Designing a nanobody against an AraC/XylS-type helix-turn-helix protein

A lysine on one of the target's helices reaches two nanobody loops at once, pairing with an aspartate and hydrogen-bonding to the backbone of both loops. It belongs to an HTH araC/xylS-type domain-containing protein from Bacillota, and the sequence here may represent just one domain. All the structures and outcomes that follow are model predictions, not laboratory measurements.

Target: MSSMDEVIMAINFIEANLTKKMDLDMISGAVHYSKYHLHRVFSDTVGLTIHDYIQRRQLTESAKLLVFSCKPIVQIAFLSGYQSQQAFTNAFTAMYRMPPNMYRENERFSPSE

Starting nanobody: QVQLVESGGGLVQAGDSLTLSCAASGRTSFIDNMGWFRQHPGKEREFVASILGFVNLPYYADSVKGRFTISRDDVKNMVYLQMNSLKPEDTAVYYCAAALSGSFSDSEEDYDYWGQGTQVTVSS

Structure prediction before any mutation:
């Protein structure tokens, strides 16, 4: 099995579990590799740590929920794998440079996209 | 709403190269995965290649590995399929596809948007 095949398995497991809080143990167990091997191969191939990949993907998915749904911010936070709305808001704001409620308002009234 | 338009198809000889292009328009900022499928006459569509955008990782069907290269230009909202060493069995209608999900998938039901296709014909 090539390093790319291992990375694809890890990514597909992550993508199927984006609504959950994930850690390296869950992913390494699902793909049957040691944590150290998986962490190294993923970082070398993807250019991001597994943690950074998960965080970015969960926040990107939350941005879609903010625009395409009417779900409360607290619900989106938990659907994005966060343990609290405050943790979600902090992470979202760091990535998008505005809080989730403002992002929702701006993107819903955007003239195009 | 995302619209996909393929171009670059045509008639070529076995052994030739050809590059397909797919232009995406509309709300493209939420597209994470783009790829190519192909449909041989009388058959179901089959996966060819995909590329996961924000990490630029390609994935290929075994039948095209080493001959085809998928690439992506996010500034132009374009995806390309460079097809080298073409064979008559590569003859098909090639479809561009896009997904809101970041999963690597060879299943057409996991793709949300589709182009109308471009014909590639490889003669002996």
């Amino acid at each position: 099995m090539s390093s790319m095949d291992e990375v694809i398995m890890a990514i597909n497991f992550i993508e199927a579990n984006l609504t959950k809080k994930m850690d390296l143990d869950m992913i390494s167990g699902a793909v049957h590799y040691s944590k150290y091997h998986l962490h190294r191969v993923f970082s070398d191939t993807v250019g991001l740590t597994i943690h950074d990949y998960i965080q970015r993907r969960q926040l990107t998915e939350s941005a879609k929920l903010l625009v395409f749904s009417c779900k409360p911010i607290v619900q989106i936070a938990f659907l994005s794998g966060y343990q609290s709305q405050q943790a979600f808001t902090n992470a979202f704001t760091a990535m998008y440079r505005m809080p989730p409620n403002m992002y929702r308002e701006n993107e819903r009234f955007s003239p195009s996209e | 709403q995302v619209q996909l338009v393929e171009s670059g198809g045509g008639l070529v000889q076995a052994g030739d190269s050809l590059t397909l292009s797919c232009a995406a328009s509309g709300r493209t900022s939420f597209i994470d995965n783009m790829g190519w499928f192909r449909q041989h006459p009388g058959k179901e569509r089959e996966f060819v290649a995909s590329i996961l955008g924000f990490v630029n990782l390609p994935y290929y069907a075994d039948s095209v590995k080493g001959r085809f290269t998928i690439s992506r230009d996010d500034v132009k909202n374009m995806v390309y399929l460079q097809m080298n060493s073409l064979k008559p069995e590569d003859t098909a209608v090639y479809y561009c596809a896009a997904a809101l999900s970041g999963s690597f998938s060879d299943s057409e039901e996991d793709y949300d948007y589709w182009g109308q296709g471009t014909q590639v014909t490889v003669s002996s």

Residues are numbered sequentially along each chain, not by an antibody scheme. The lysine is the target's Lys64, in a mostly helical site that mixes charged residues such as Glu15 and Arg57 with hydrophobic ones such as Ile8, Ile11 and Phe68. All three binding loops, CDR1 to CDR3, take part. Each step makes one swap in the running best, which is initially the starting nanobody.

1. With glycine in place of Pro58, in CDR2, predicted binding is unchanged. The proline only grazes the target's Met4, and glycine has no lasting contact. The ring seems to contribute little, and the running best stays as it is.

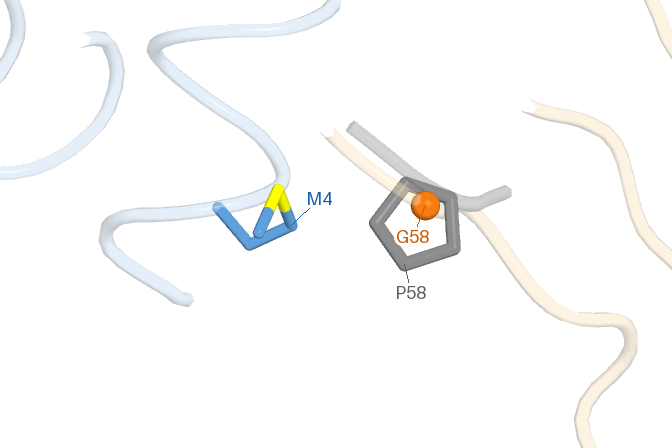
Glycine in place of Pro58 near Met4, with the old side chain in gray, the new residue in orange and the target in blue. Dashes in these pictures mark polar contacts in a single prediction; only those that persist from model to model count as bonds in the text.

2. Arginine in place of Tyr59, also in CDR2, leaves predicted binding about the same. Tyrosine rests against the target's Ile8, while arginine merely brushes it. That hydrophobic contact appears dispensable, but the swap offers no gain and is set aside.

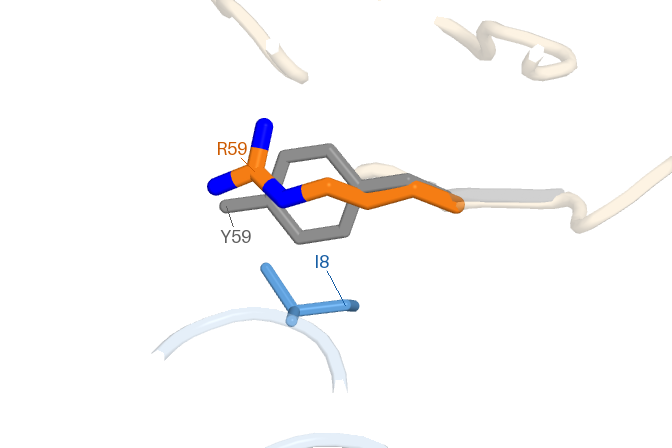
Arginine in place of Tyr59, beside the target's Ile8.

3. Valine goes in place of Gly53 in CDR2, and predicted binding is greatly improved. Neither residue keeps a steady contact with the target, and the one addition, between the binder's Arg27 and the target's Pro111, hardly explains so large a change. Valine allows fewer backbone shapes than glycine, so it may steady the loop. This design becomes the running best.

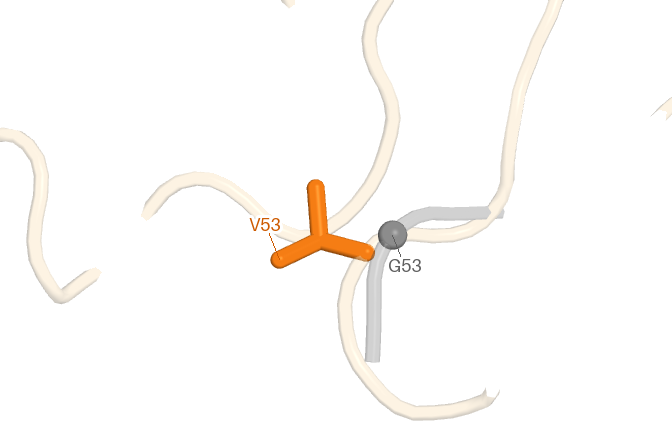
Valine in place of Gly53, with no target residue near enough to draw.

4. In CDR3, methionine in place of Ser103 improves predicted binding. Serine scarcely reaches the target's Asn12 and Glu15, whereas methionine lies against both and against Ala16. A long, flexible side chain can probably cover more of this helix, since even polar residues offer carbon atoms to lean on. Met103 is carried forward.

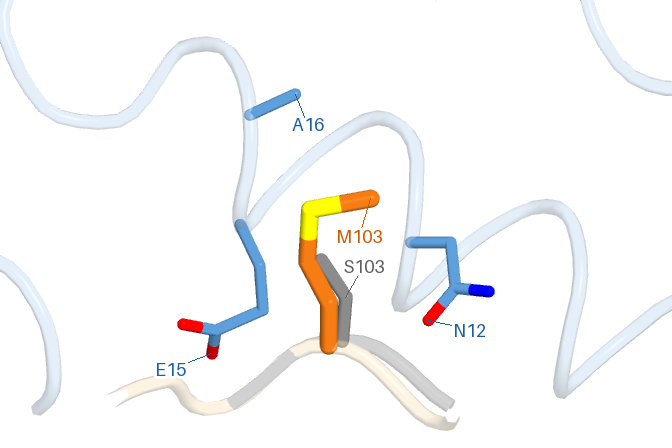
Methionine in place of Ser103, with the target's Asn12, Glu15 and Ala16.

5. With isoleucine in place of Phe54, in CDR2, predicted binding is improved. The ring touches the target's Leu48, Tyr53, Arg56 and Arg57, and isoleucine keeps only the arginines. Meanwhile, the binder's Val55 shifts from Tyr53 to Leu48, and its Gly102 regains a backbone hydrogen bond to Glu15 seen in the starting design. A more compact hydrophobic group may let the loops settle better. Ile54 joins the running best.

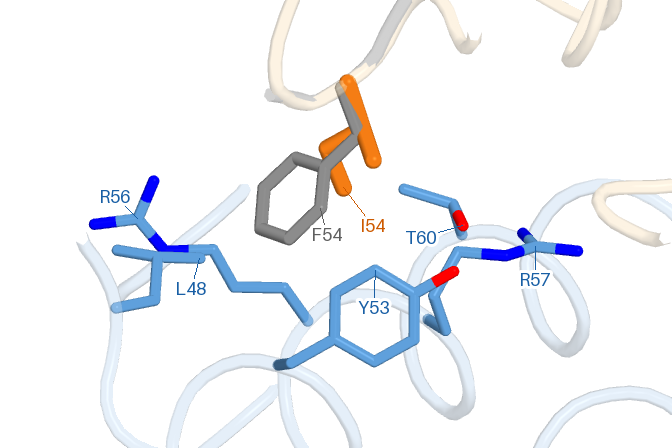
Isoleucine in place of Phe54, among the target's Leu48, Tyr53, Arg56, Arg57 and Thr60.

6. Tyrosine in place of Gly102, in CDR3, sharply reduces predicted binding. The ring meets the target's Glu15, Tyr53 and Arg57, but glycine's backbone bond to Glu15 disappears. Despite new contacts for Ile54 and Val55, the binder also loses its Arg27 salt bridge to Glu107, its Phe30 backbone bond to Lys64 and its Leu52 contact with Tyr53. Such scattered losses suggest that the added bulk shifts the whole nanobody. Glycine stays.

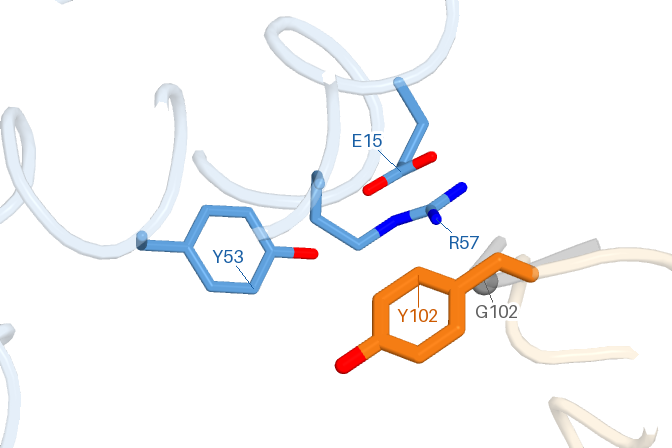
Tyrosine in place of Gly102, facing the target's Glu15, Tyr53 and Arg57.

7. With aspartate in place of Gly102, predicted binding is greatly reduced. Aspartate hydrogen-bonds to the target's Tyr53 and touches Arg57, but it presses a negative charge against Glu15, and the backbone bond is again missing. Repulsion may add to the cost, though the tyrosine result points to a shared problem of too little room. The swap is dropped.

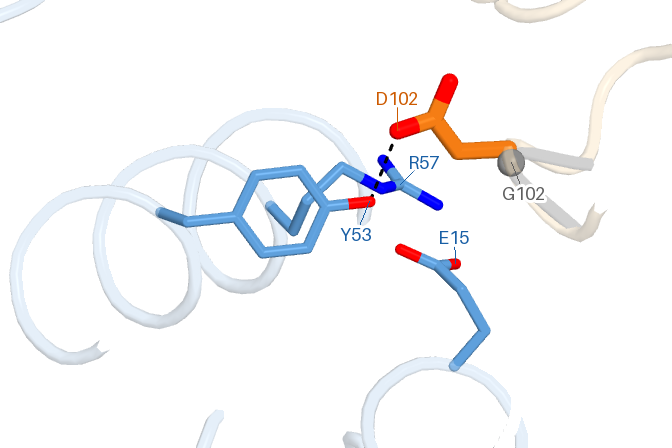
Aspartate in place of Gly102, with the target's Glu15, Tyr53 and Arg57.

8. Threonine in place of Ser101, in CDR3, makes no real difference to predicted binding. Serine skims the target's Glu15, and threonine adds only faint contacts with Arg57 and Lys64, while the binder's Ile54 picks up Tyr53. The extra methyl group seems to fit without adding much, so serine remains.

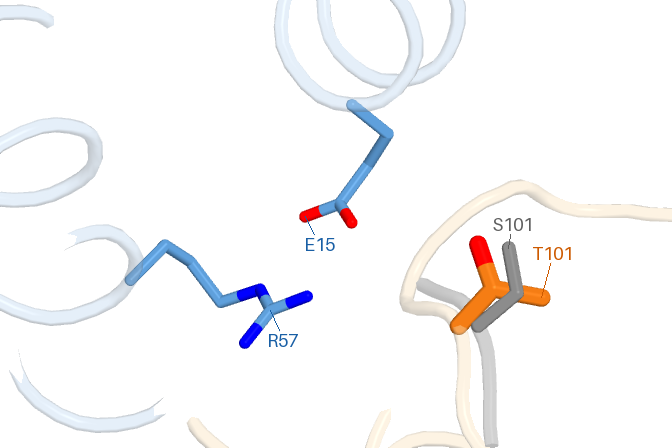
Threonine in place of Ser101, near the target's Glu15 and Arg57.

9. Isoleucine goes in place of Leu52 in CDR2, and predicted binding is much reduced. Leucine spans the target's Ile11 and Tyr53. Isoleucine holds only Ile11, with the binder's Val55 taking up Tyr53. The two side chains have the same atoms, but isoleucine branches closer to the backbone, so shape is the likely issue. The running best keeps leucine.

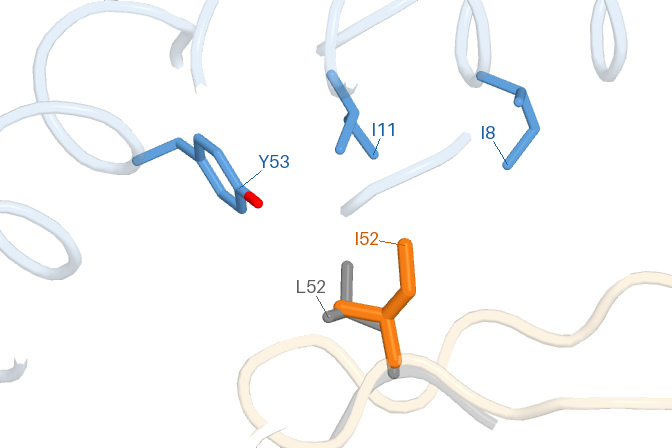
Isoleucine in place of Leu52, with the target's Ile8, Ile11 and Tyr53.

10. With tryptophan in place of Phe104, in CDR3, predicted binding holds level. Both residues touch the target's Ile8 and make a backbone hydrogen bond to Asn12, but tryptophan gives up Ile11. Elsewhere, the binder's Leu57 reaches Thr45, and its Tyr59 touches Met4 and hydrogen-bonds to Asp5. Gains and losses may cancel, and phenylalanine is retained.

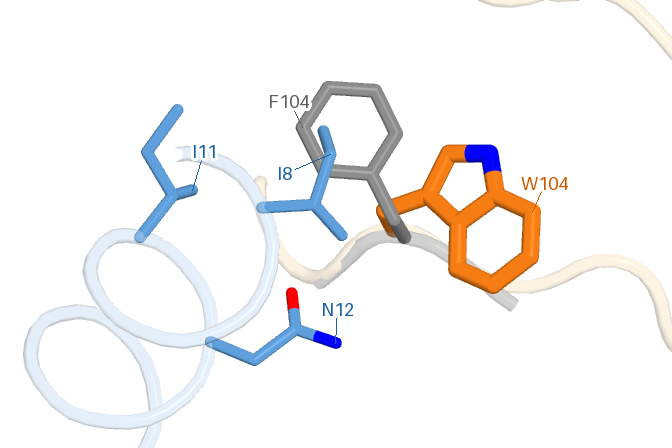
Tryptophan in place of Phe104, by the target's Ile8, Ile11 and Asn12.

11. Glycine in place of Ile54 reduces predicted binding. Isoleucine's contacts with the target's Arg56 and Arg57 dwindle to a slight touch on Arg56, and the binder's Val55 loses Leu48. Together with step 5, this suggests that a medium-sized side chain fits here better than either a ring or none at all. Ile54 stays.

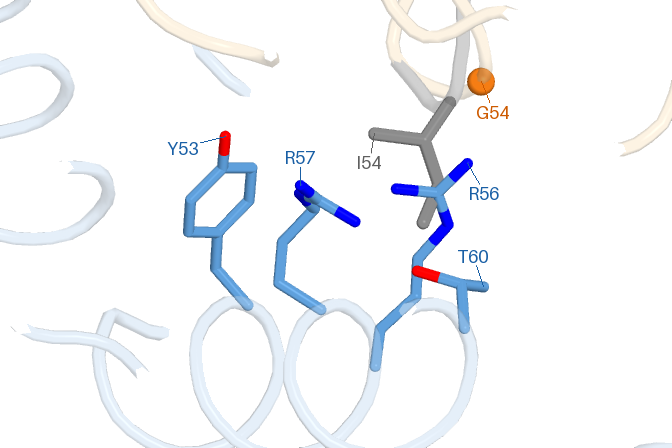
Glycine in place of Ile54, opposite the target's Tyr53, Arg56, Arg57 and Thr60.

12. In CDR1, lysine in place of Arg27 leaves predicted binding essentially unchanged. Both form a salt bridge with the target's Glu107 and a hydrogen bond to its backbone. Lysine loses arginine's contact with Phe68, while the binder's Tyr59 gains Met4. Either long, positive side chain seems to serve, and the running best keeps arginine.

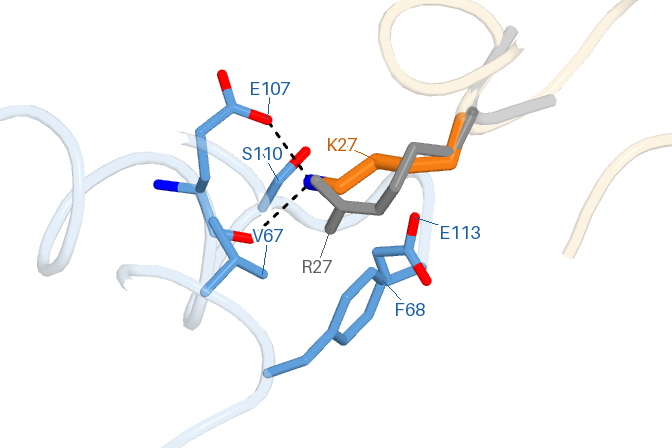
Lysine in place of Arg27, with target residues including Phe68, Glu107 and Glu113.

13. With arginine in place of Met103, predicted binding is reduced. Methionine covers the target's Asn12 and Glu15, but arginine keeps only Asn12. Despite their opposite charges, it forms no salt bridge with Glu15, so length and charge apparently do not make up for the lost coverage. The swap is not kept.

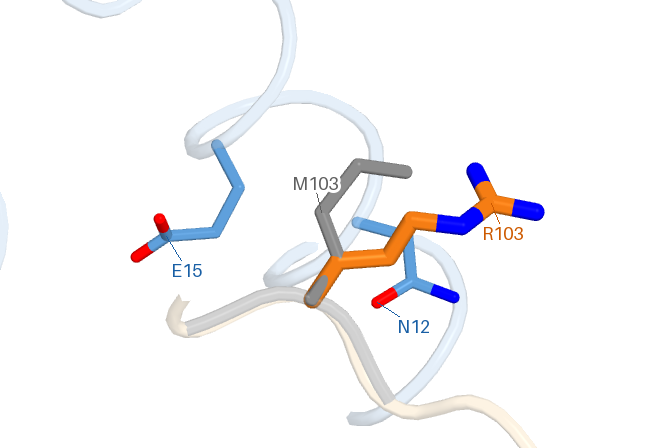
Arginine in place of Met103, beside the target's Asn12 and Glu15.

14. Asparagine goes in place of Met103, and predicted binding is reduced. It keeps the target's Glu15 but loses Asn12, and new contacts from the binder's Val55 to Tyr53 and Leu57 to Thr45 do not compensate. Of the four residues tried here, only methionine sits firmly on both Asn12 and Glu15, which may explain its advantage. It remains in the running best.

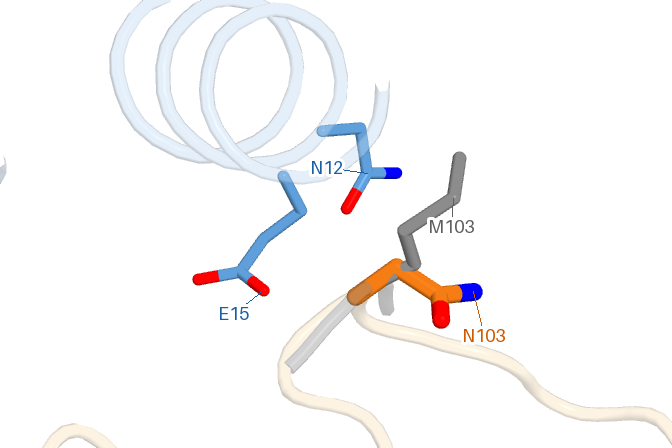
Asparagine in place of Met103, beside the target's Asn12 and Glu15.

15. Tryptophan in place of Asp32, in CDR1, greatly reduces predicted binding. Aspartate forms salt bridges with the target's Arg57 and Lys64, even though the negative Glu61 is close by. Tryptophan simply leans on Arg57, and the binder's Phe30 loses its backbone bond to Lys64. The charge pairs seem to be worth far more than relief from Glu61, and aspartate stays.

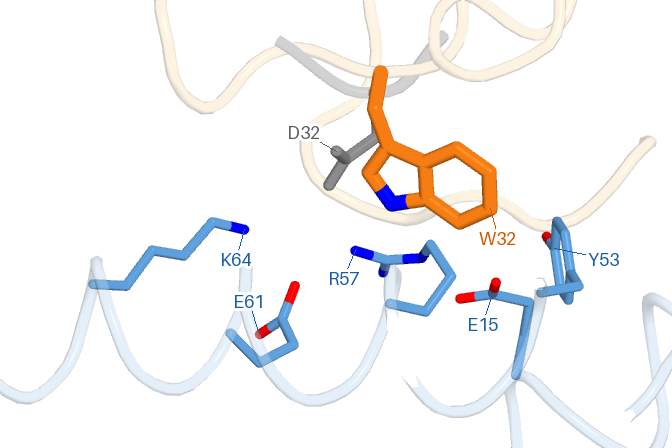
Tryptophan in place of Asp32, with target residues including Arg57, Glu61 and Lys64.

16. With tyrosine in place of Asp32, predicted binding is reduced. Tyrosine touches the target's Arg57 and Glu15 and hydrogen-bonds to the latter, but both salt bridges go. The binder's Gly102 also loses its bond to Glu15, while its Leu57 gains Thr45. The hydroxyl's bond may soften the loss relative to tryptophan, yet neither ring replaces the charge. The swap is set aside.

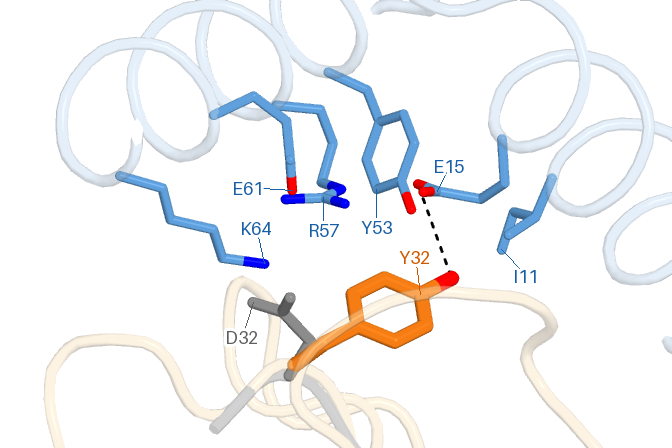
Tyrosine in place of Asp32, with target residues including Glu15, Arg57 and Lys64.

The best design overall is the one from step 5, carrying Val53, Ile54 and Met103. Its predicted binding is greatly improved over the start, and its interface is modelled with confidence.

Final nanobody: QVQLVESGGGLVQAGDSLTLSCAASGRTSFIDNMGWFRQHPGKEREFVASILVIVNLPYYADSVKGRFTISRDDVKNMVYLQMNSLKPEDTAVYYCAAALSGMFSDSEEDYDYWGQGTQVTVSS

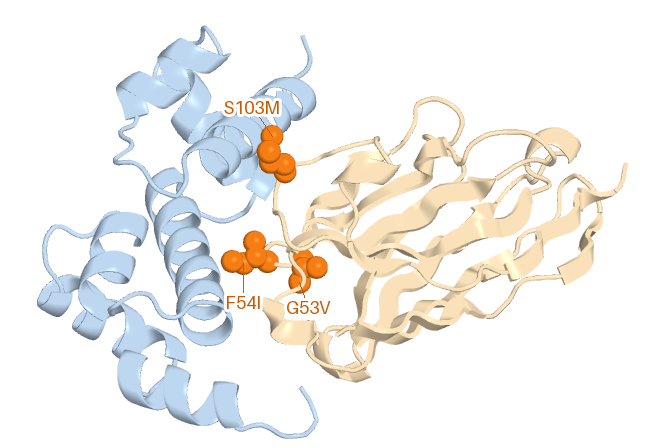
The whole final complex, with the target in pale blue, the nanobody in pale orange and the side chains that differ from the start as orange spheres.

So what does this target want from a binder? In CDR1, the predictions favor a negative side chain at position 32, where aspartate pairs with the target's Arg57 and Lys64, and either arginine or lysine at 27, facing Glu107. The binder's Phe30 lies across Ala63, Val67 and Phe68, and its backbone joins that of Leu100 in holding Lys64, though neither position was varied.

In CDR2, they favor hydrophobic side chains of the right shape: leucine at 52 against the target's Ile11 and Tyr53, valine at 53 despite its lack of direct contact, and isoleucine at 54 against Arg56 and Arg57. In CDR3, they favor glycine at 102 with its backbone bond to Glu15, methionine at 103 across Asn12 and Glu15, and either aromatic residue tried at 104, over Ile8. Binder positions 58, 59 and 101 each tolerate the one swap tested.

The predictions argue against aromatic rings at binder position 32, isoleucine at 52, glycine at 53 or 54, added bulk or negative charge at 102, and polar or charged substitutes for methionine at 103.